Student: A tryptophan sits in a loop of this site, on a bacterial CENP-V/GFA domain-containing protein. What suits the surface around it?

The target is: MTQPELPWEGGCRCGQVRLKVSARPLLAMACHCTGCQRMSSSAYSLSIAIPSDGFEVTQGEPVIGGMRDEKLKHYFCPSCMSWMFTRLEGLDWFVNLRLTMLDDASWFTPFVETWTSEKLPWAATPAKHSYAALPAMEDFEVLTKEYMGQG

The starting minibinder is: GKKRMKYIIDKLEEMAKKFPGKDKKKFRKLLKKLIKALKAAEKGDDKAAKKVYKLMEELQKLLRKESPVAALAFAMYMMQLSHLMHERRN

The predicted pose of the binder on its target:
């Protein structure tokens, strides 16, 4: 379960939008909330938090979709509608990348799972840390240090 | 929904009590304004919703000076709150 050497490349299902990751993720998560279930048509969404300095769209132009918000922007491929990443304007120093947009996601294991209080009854992940809602603020510091330290 | 909003607000209040930096008074004042704006935005006040993002930026800047990891955690909380506020759609 060792992260491959950077950089990592990825893209949408149809290949029109491509991206590159050049910084290690700060955290790896599975979110069970019902919003994520609907947005991903799945039991949960999978994501990694990437410092913005280490994230780049290298081909194509993603479009904003999903839930409309003045500052919270979900980005999709305009052709295949893959949900690719999320940004929060004004706090745009990290990107929440949808994990399966990476060309090689085989190394990934969710480290933290959130909103298990809303999970489908049969859904499970091998996440090391589980939360009925969200971690406390001080827990995030411990979690990110632990996650990044295991390498 | 309303339970998720309350949970996150409670966590922000805990953070305000434990803020270790020399800007503790400024941080607490801004956070109180943020919580008030979040509650108003939950009830559909669009002006309050815009104020939420401005206050989030100011708080983020203070947090980054003291703890980059705390600033990351705050930003992730704010992403979740922003998403939840728009799911409600009164």

Tutor: We can compare mutants with the parent, the best design so far. All structures and binding outcomes here are computed predictions, not measurements.

Student: What does L72S do in the binder's fourth helix?

Tutor: Predicted binding is essentially unchanged, so the parent stays. Leucine lies against target L26, W93 and F94. The serine mutant cannot be placed reliably, so contacts don't explain this result.

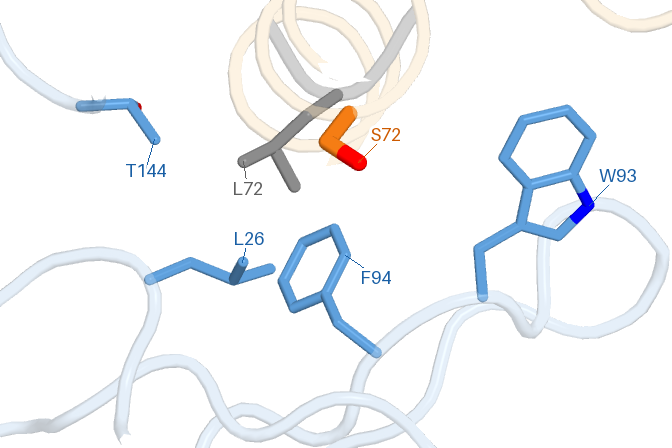
L72S, with the old side chain gray, the new one orange, and target W93, F94 and their neighbours blue. Dashes in these pictures mark polar contacts in a single prediction; the discussion ignores those that don't recur across predictions.

Student: And Q60N+V69G+S82E?

Tutor: Predicted affinity increases greatly, making this the parent. In helix 3, N60 keeps glutamine's contact with target L91 and hydrogen-bonds to target W93. In helix 4, G69 only grazes target E141 and T144, where valine rested. Loop residue E82 loses serine's hydrogen bond to target D69. Binder A70 and A73 now meet target M137, so helix 4 may seat better, but no replacement earns individual credit.

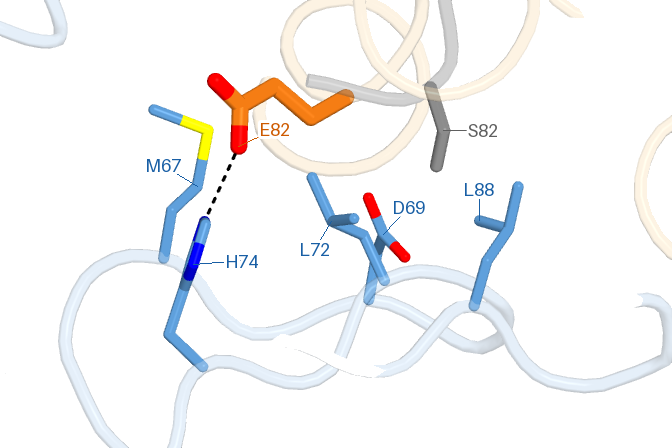
S82E beside target M67, D69 and L72.

Student: What about E57D in helix 3?

Tutor: Predicted binding is sharply reduced. Glutamate rests against target G90, which aspartate scarcely reaches. Their charge is the same, so length probably matters, though that contact hardly explains so large a loss.

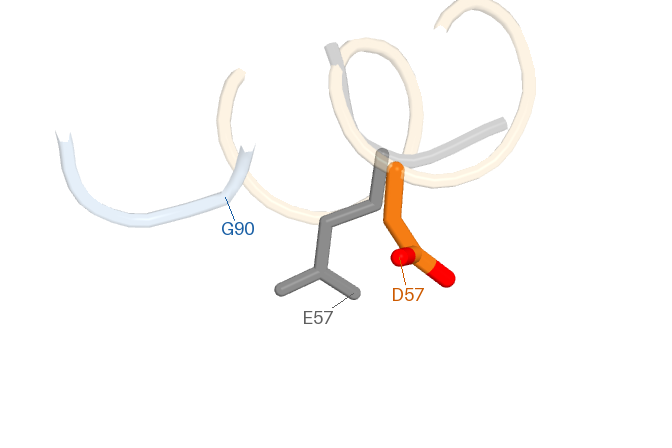
E57D beside target G90.

Student: And H83E, in the loop after helix 4?

Tutor: Predicted affinity decreases. Glutamate keeps histidine's contact with target M67 and adds target L72, but binder Q80 leaves target L134. Another negative charge may be unwelcome near target D69.

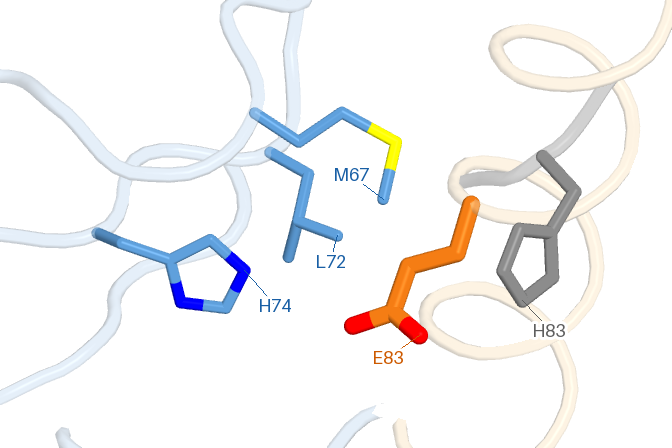
H83E with target M67, L72 and H74.

Student: How does A70M+A73V+R89Q fare?

Tutor: Predicted binding is greatly reduced, with no trustworthy placement. Both alanines touch target M137, and A73 also meets target F140, while binder R89 has no steady partner. Larger side chains might crowd helix 4, though the effects can't be separated.

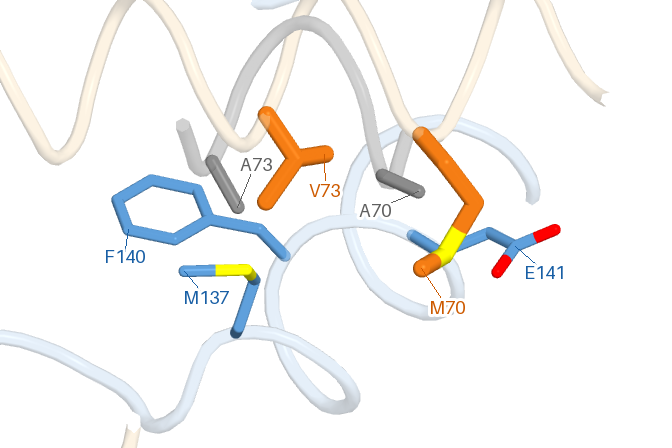
A70M+A73V with target M137, F140 and E141.

Student: What about Y7I in helix 1?

Tutor: Predicted binding is improved, and the replacement is carried forward. Tyrosine touches target A133 and hydrogen-bonds to the backbone of target L134. Isoleucine keeps A133 and adds target W115, while binder K11 takes over the backbone bond. A compact hydrophobic group may fit better against that tryptophan.

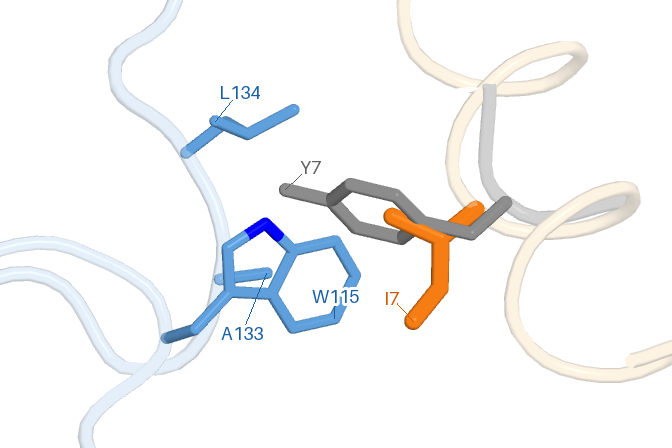
Y7I with target W115, A133 and L134.

Student: And P68I+Q80H+H86Y?

Tutor: Predicted affinity stays level, so none is kept. In helix 4, I68 meets target L26 where proline skimmed target W93, and H80 preserves glutamine's contacts with target W115 and L134. Loop residue Y86 lies against target M67 and R68, while binder K11 loses its packing against L134. Gains and losses may cancel.

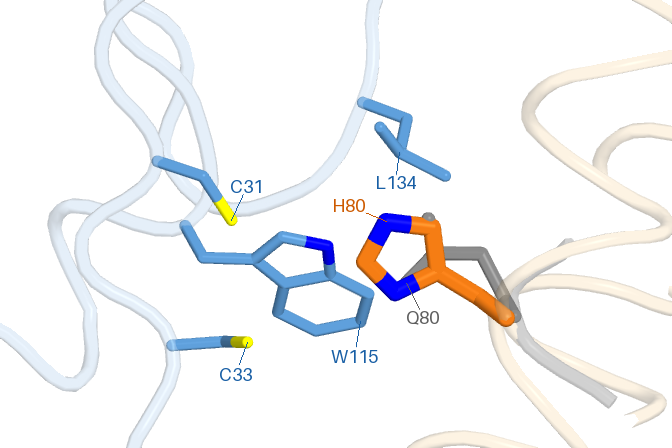
Q80H with target C33, W115 and L134.

Student: What happens with M56Y+R64M+Y77W?

Tutor: Predicted affinity decreases steeply, and the binding geometry is uncertain. In the parent's helix 3, M56 touches target L88 and L91, and R64 touches target W93. In helix 4, Y77 hydrogen-bonds to the target backbone at P135 and M137. Tryptophan lacks tyrosine's hydroxyl, one possible cause among several.

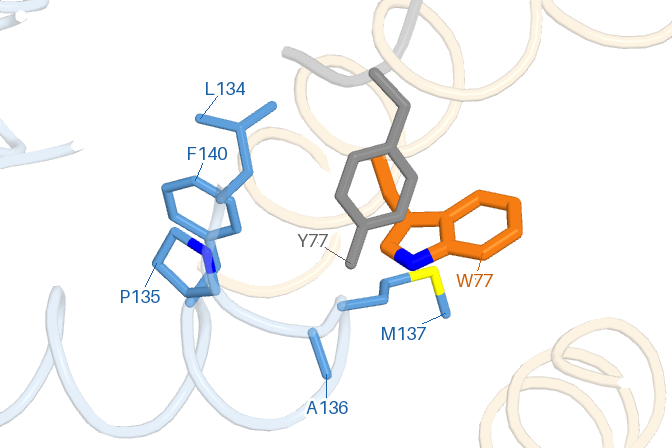
Y77W with target L134, P135 and M137.

Student: And A40K in helix 2?

Tutor: Predicted binding is unchanged, and the parent stays. Neither side chain has a steady target contact, which probably explains the indifference.

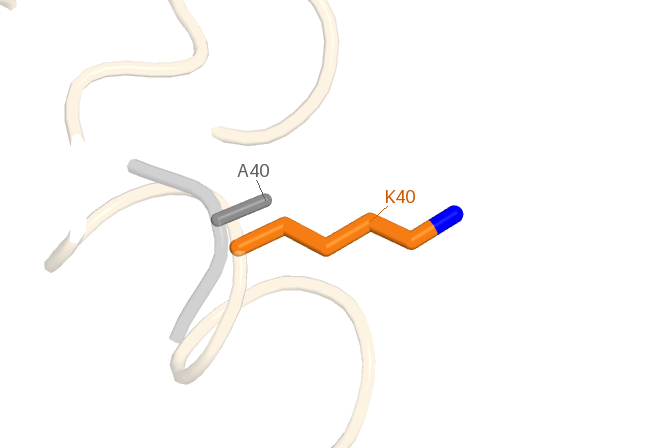
A40K, with no target residue near enough to draw.

Student: What does H86Y do alone?

Tutor: Predicted affinity holds about steady, so histidine remains. It only brushes target R68, whereas tyrosine rests on target M67 and R68. Extra contact need not bring a benefit.

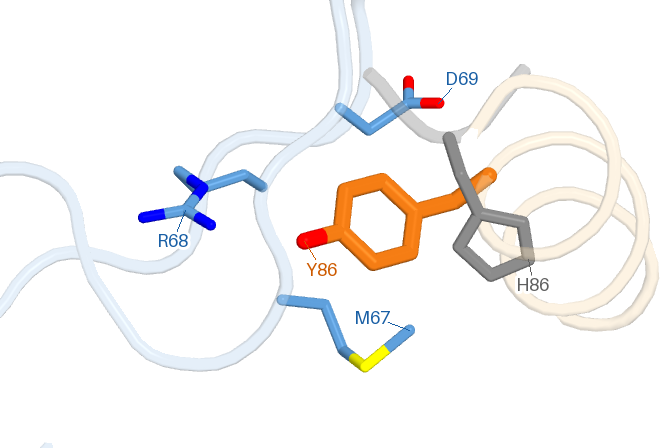
H86Y with target M67, R68 and D69.

Student: How about M56L+A71K+M79A?

Tutor: Predicted binding is reduced. L56 loses methionine's contacts with target L88 and L91. In helix 4, K71 touches target W93 as alanine did, while A79 keeps target L72 but loses L88 and F94. Poorer coverage of this hydrophobic patch is a plausible cause, though the lysine could contribute.

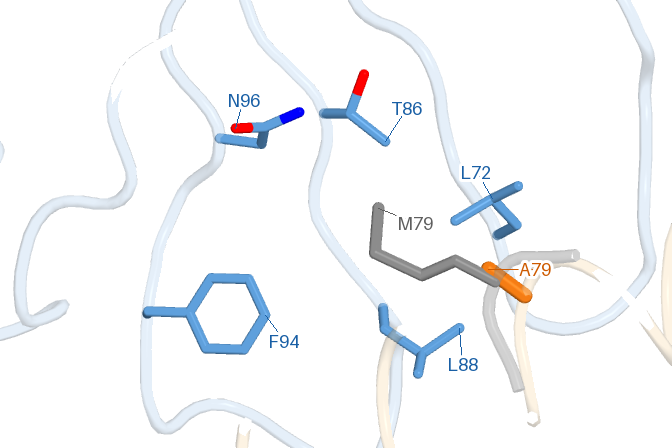
M79A with target L72, L88 and F94.

Student: And A73N?

Tutor: Predicted affinity decreases markedly. Asparagine still meets target M137 and F140, but binder M56, L72 and F74 each lose hydrophobic contact elsewhere. A larger, polar group may unseat helix 4. Crowding would also fit the earlier mutant containing A73V.

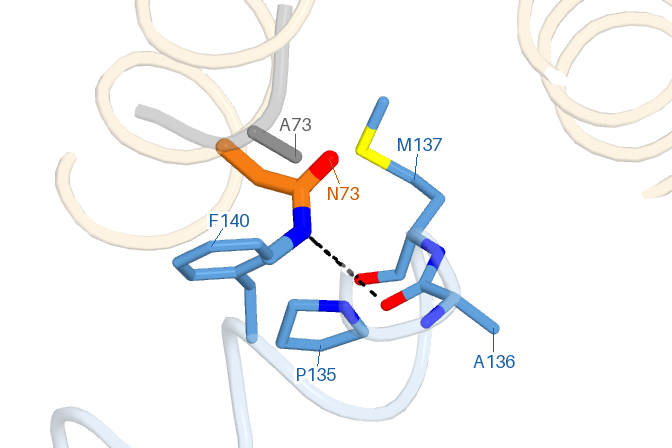
A73N with target M137 and F140.

Student: What about R4M in helix 1?

Tutor: Predicted binding is much reduced. Methionine lies against target W115 just as arginine does, but cannot form its salt bridge with target E118. That suggests the positive charge matters beyond the packing.

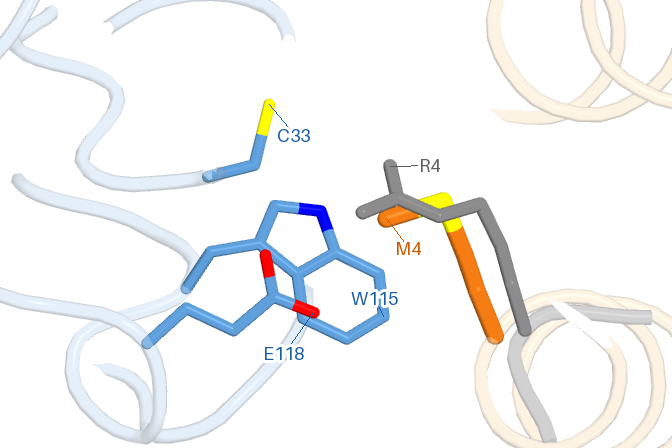
R4M with target C33, W115 and E118.

Student: And P68I alone?

Tutor: Predicted affinity increases, giving a new parent. At the start of helix 4, proline's glancing contact with target W93 gives way to isoleucine against target L26. This hydrophobic pairing seems to outweigh binder M79 parting from target L88. The accompanying replacements may have masked the benefit earlier.

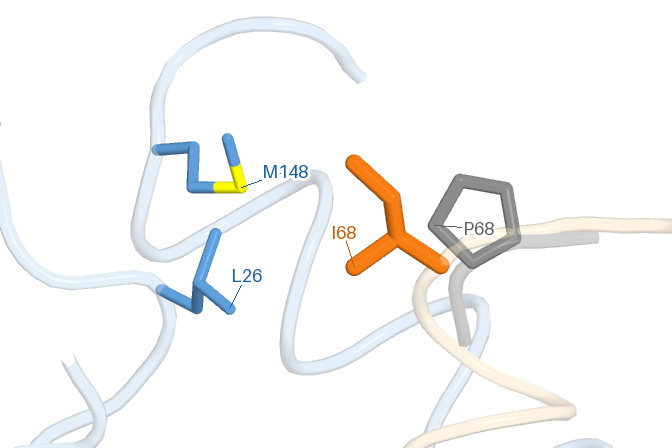
P68I with target L26 and M148.

Student: What does E82A do?

Tutor: Predicted binding is about the same, so glutamate stays. Alanine touches target L72 instead of target M67, and binder M79 switches partners. Glutamate seems dispensable here, although it arrived in a strongly favored mutant.

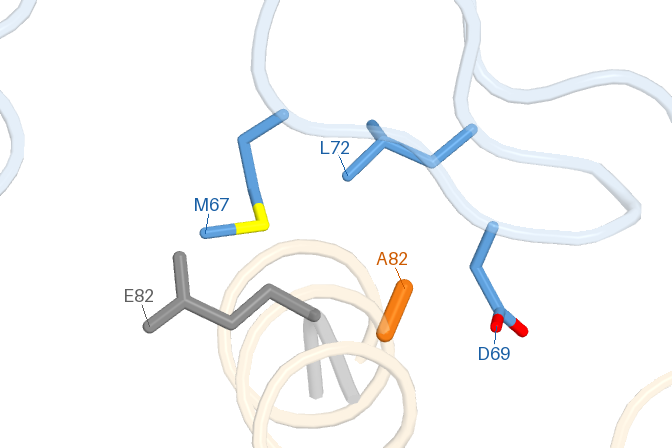
E82A with target M67, D69 and L72.

Student: And R4N+E14R+L72A?

Tutor: Predicted affinity decreases sharply, and no dependable complex emerges. The mutant removes the arginine paired with target E118 and shortens the leucine lying among target L27, W93, F94 and F140. Binder E14 only skims target A136. Losing R4 could suffice, given R4M, and the neutral L72S result cautions against blaming L72A.

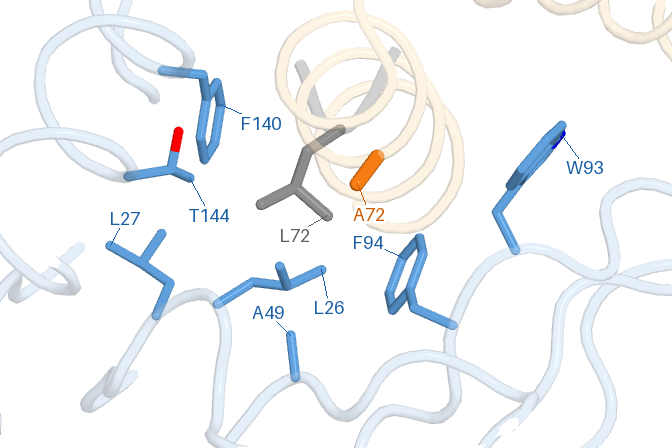
L72A with target L27, W93, F94 and F140.

Student: How does E57L+R64M+L72W fare?

Tutor: Predicted binding is heavily reduced. L57 and M64 retain contact with target G90 and W93, respectively, and W72 adds target A49 to leucine's partners. However, binder Y53 and N60 lose their hydrogen bonds to target D69 and W93, and binder I68 leaves target L26. The bulky ring may displace its neighbours, but its effect isn't isolated.

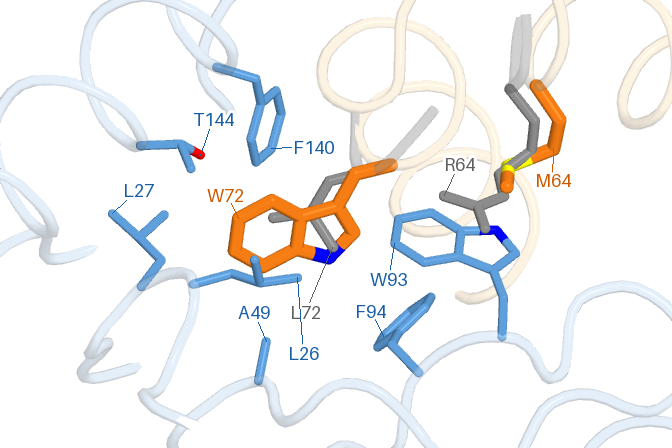
R64M+L72W with target L26, A49, W93 and F94.

Student: Which design comes out best overall?

Tutor: The one carrying Y7I+Q60N+P68I+V69G+S82E, whose predicted binding is greatly improved over the start.

Its sequence is: GKKRMKIIIDKLEEMAKKFPGKDKKKFRKLLKKLIKALKAAEKGDDKAAKKVYKLMEELNKLLRKESIGAALAFAMYMMQLEHLMHERRN

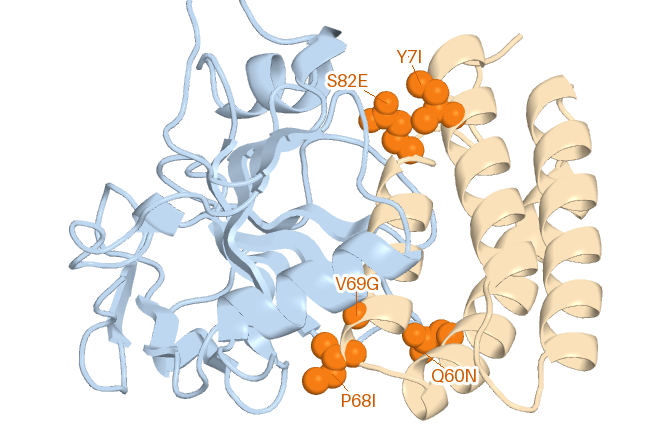
The final complex, with the target pale blue, the binder pale orange and side chains differing from the start as orange spheres.

Student: So what does this target want from a binder?

Tutor: The predictions favor a largely hydrophobic face on helix 4, with isoleucine at 68 against target L26 and a small alanine at 73 against target M137 and F140. Binder L72, M76 and M79 fill out that face, while Y77 offers a hydroxyl to the target backbone, although their individual value is less certain.

On helix 1, they favor arginine at 4 for target E118 and isoleucine at 7 for target W115. On helix 3, they favor glutamate's reach at 57, with M56 and the hydrogen-bonding N60 supported only by combined replacements. Positions 40, 82 and 86 tolerate the alternatives tried.

They argue against removing the charge at 4, shortening 57, putting asparagine at 73 or making 83 acidic. More tentatively, they discourage extra bulk at 70, 72 and 77, or trimming the methionines at 56 and 79.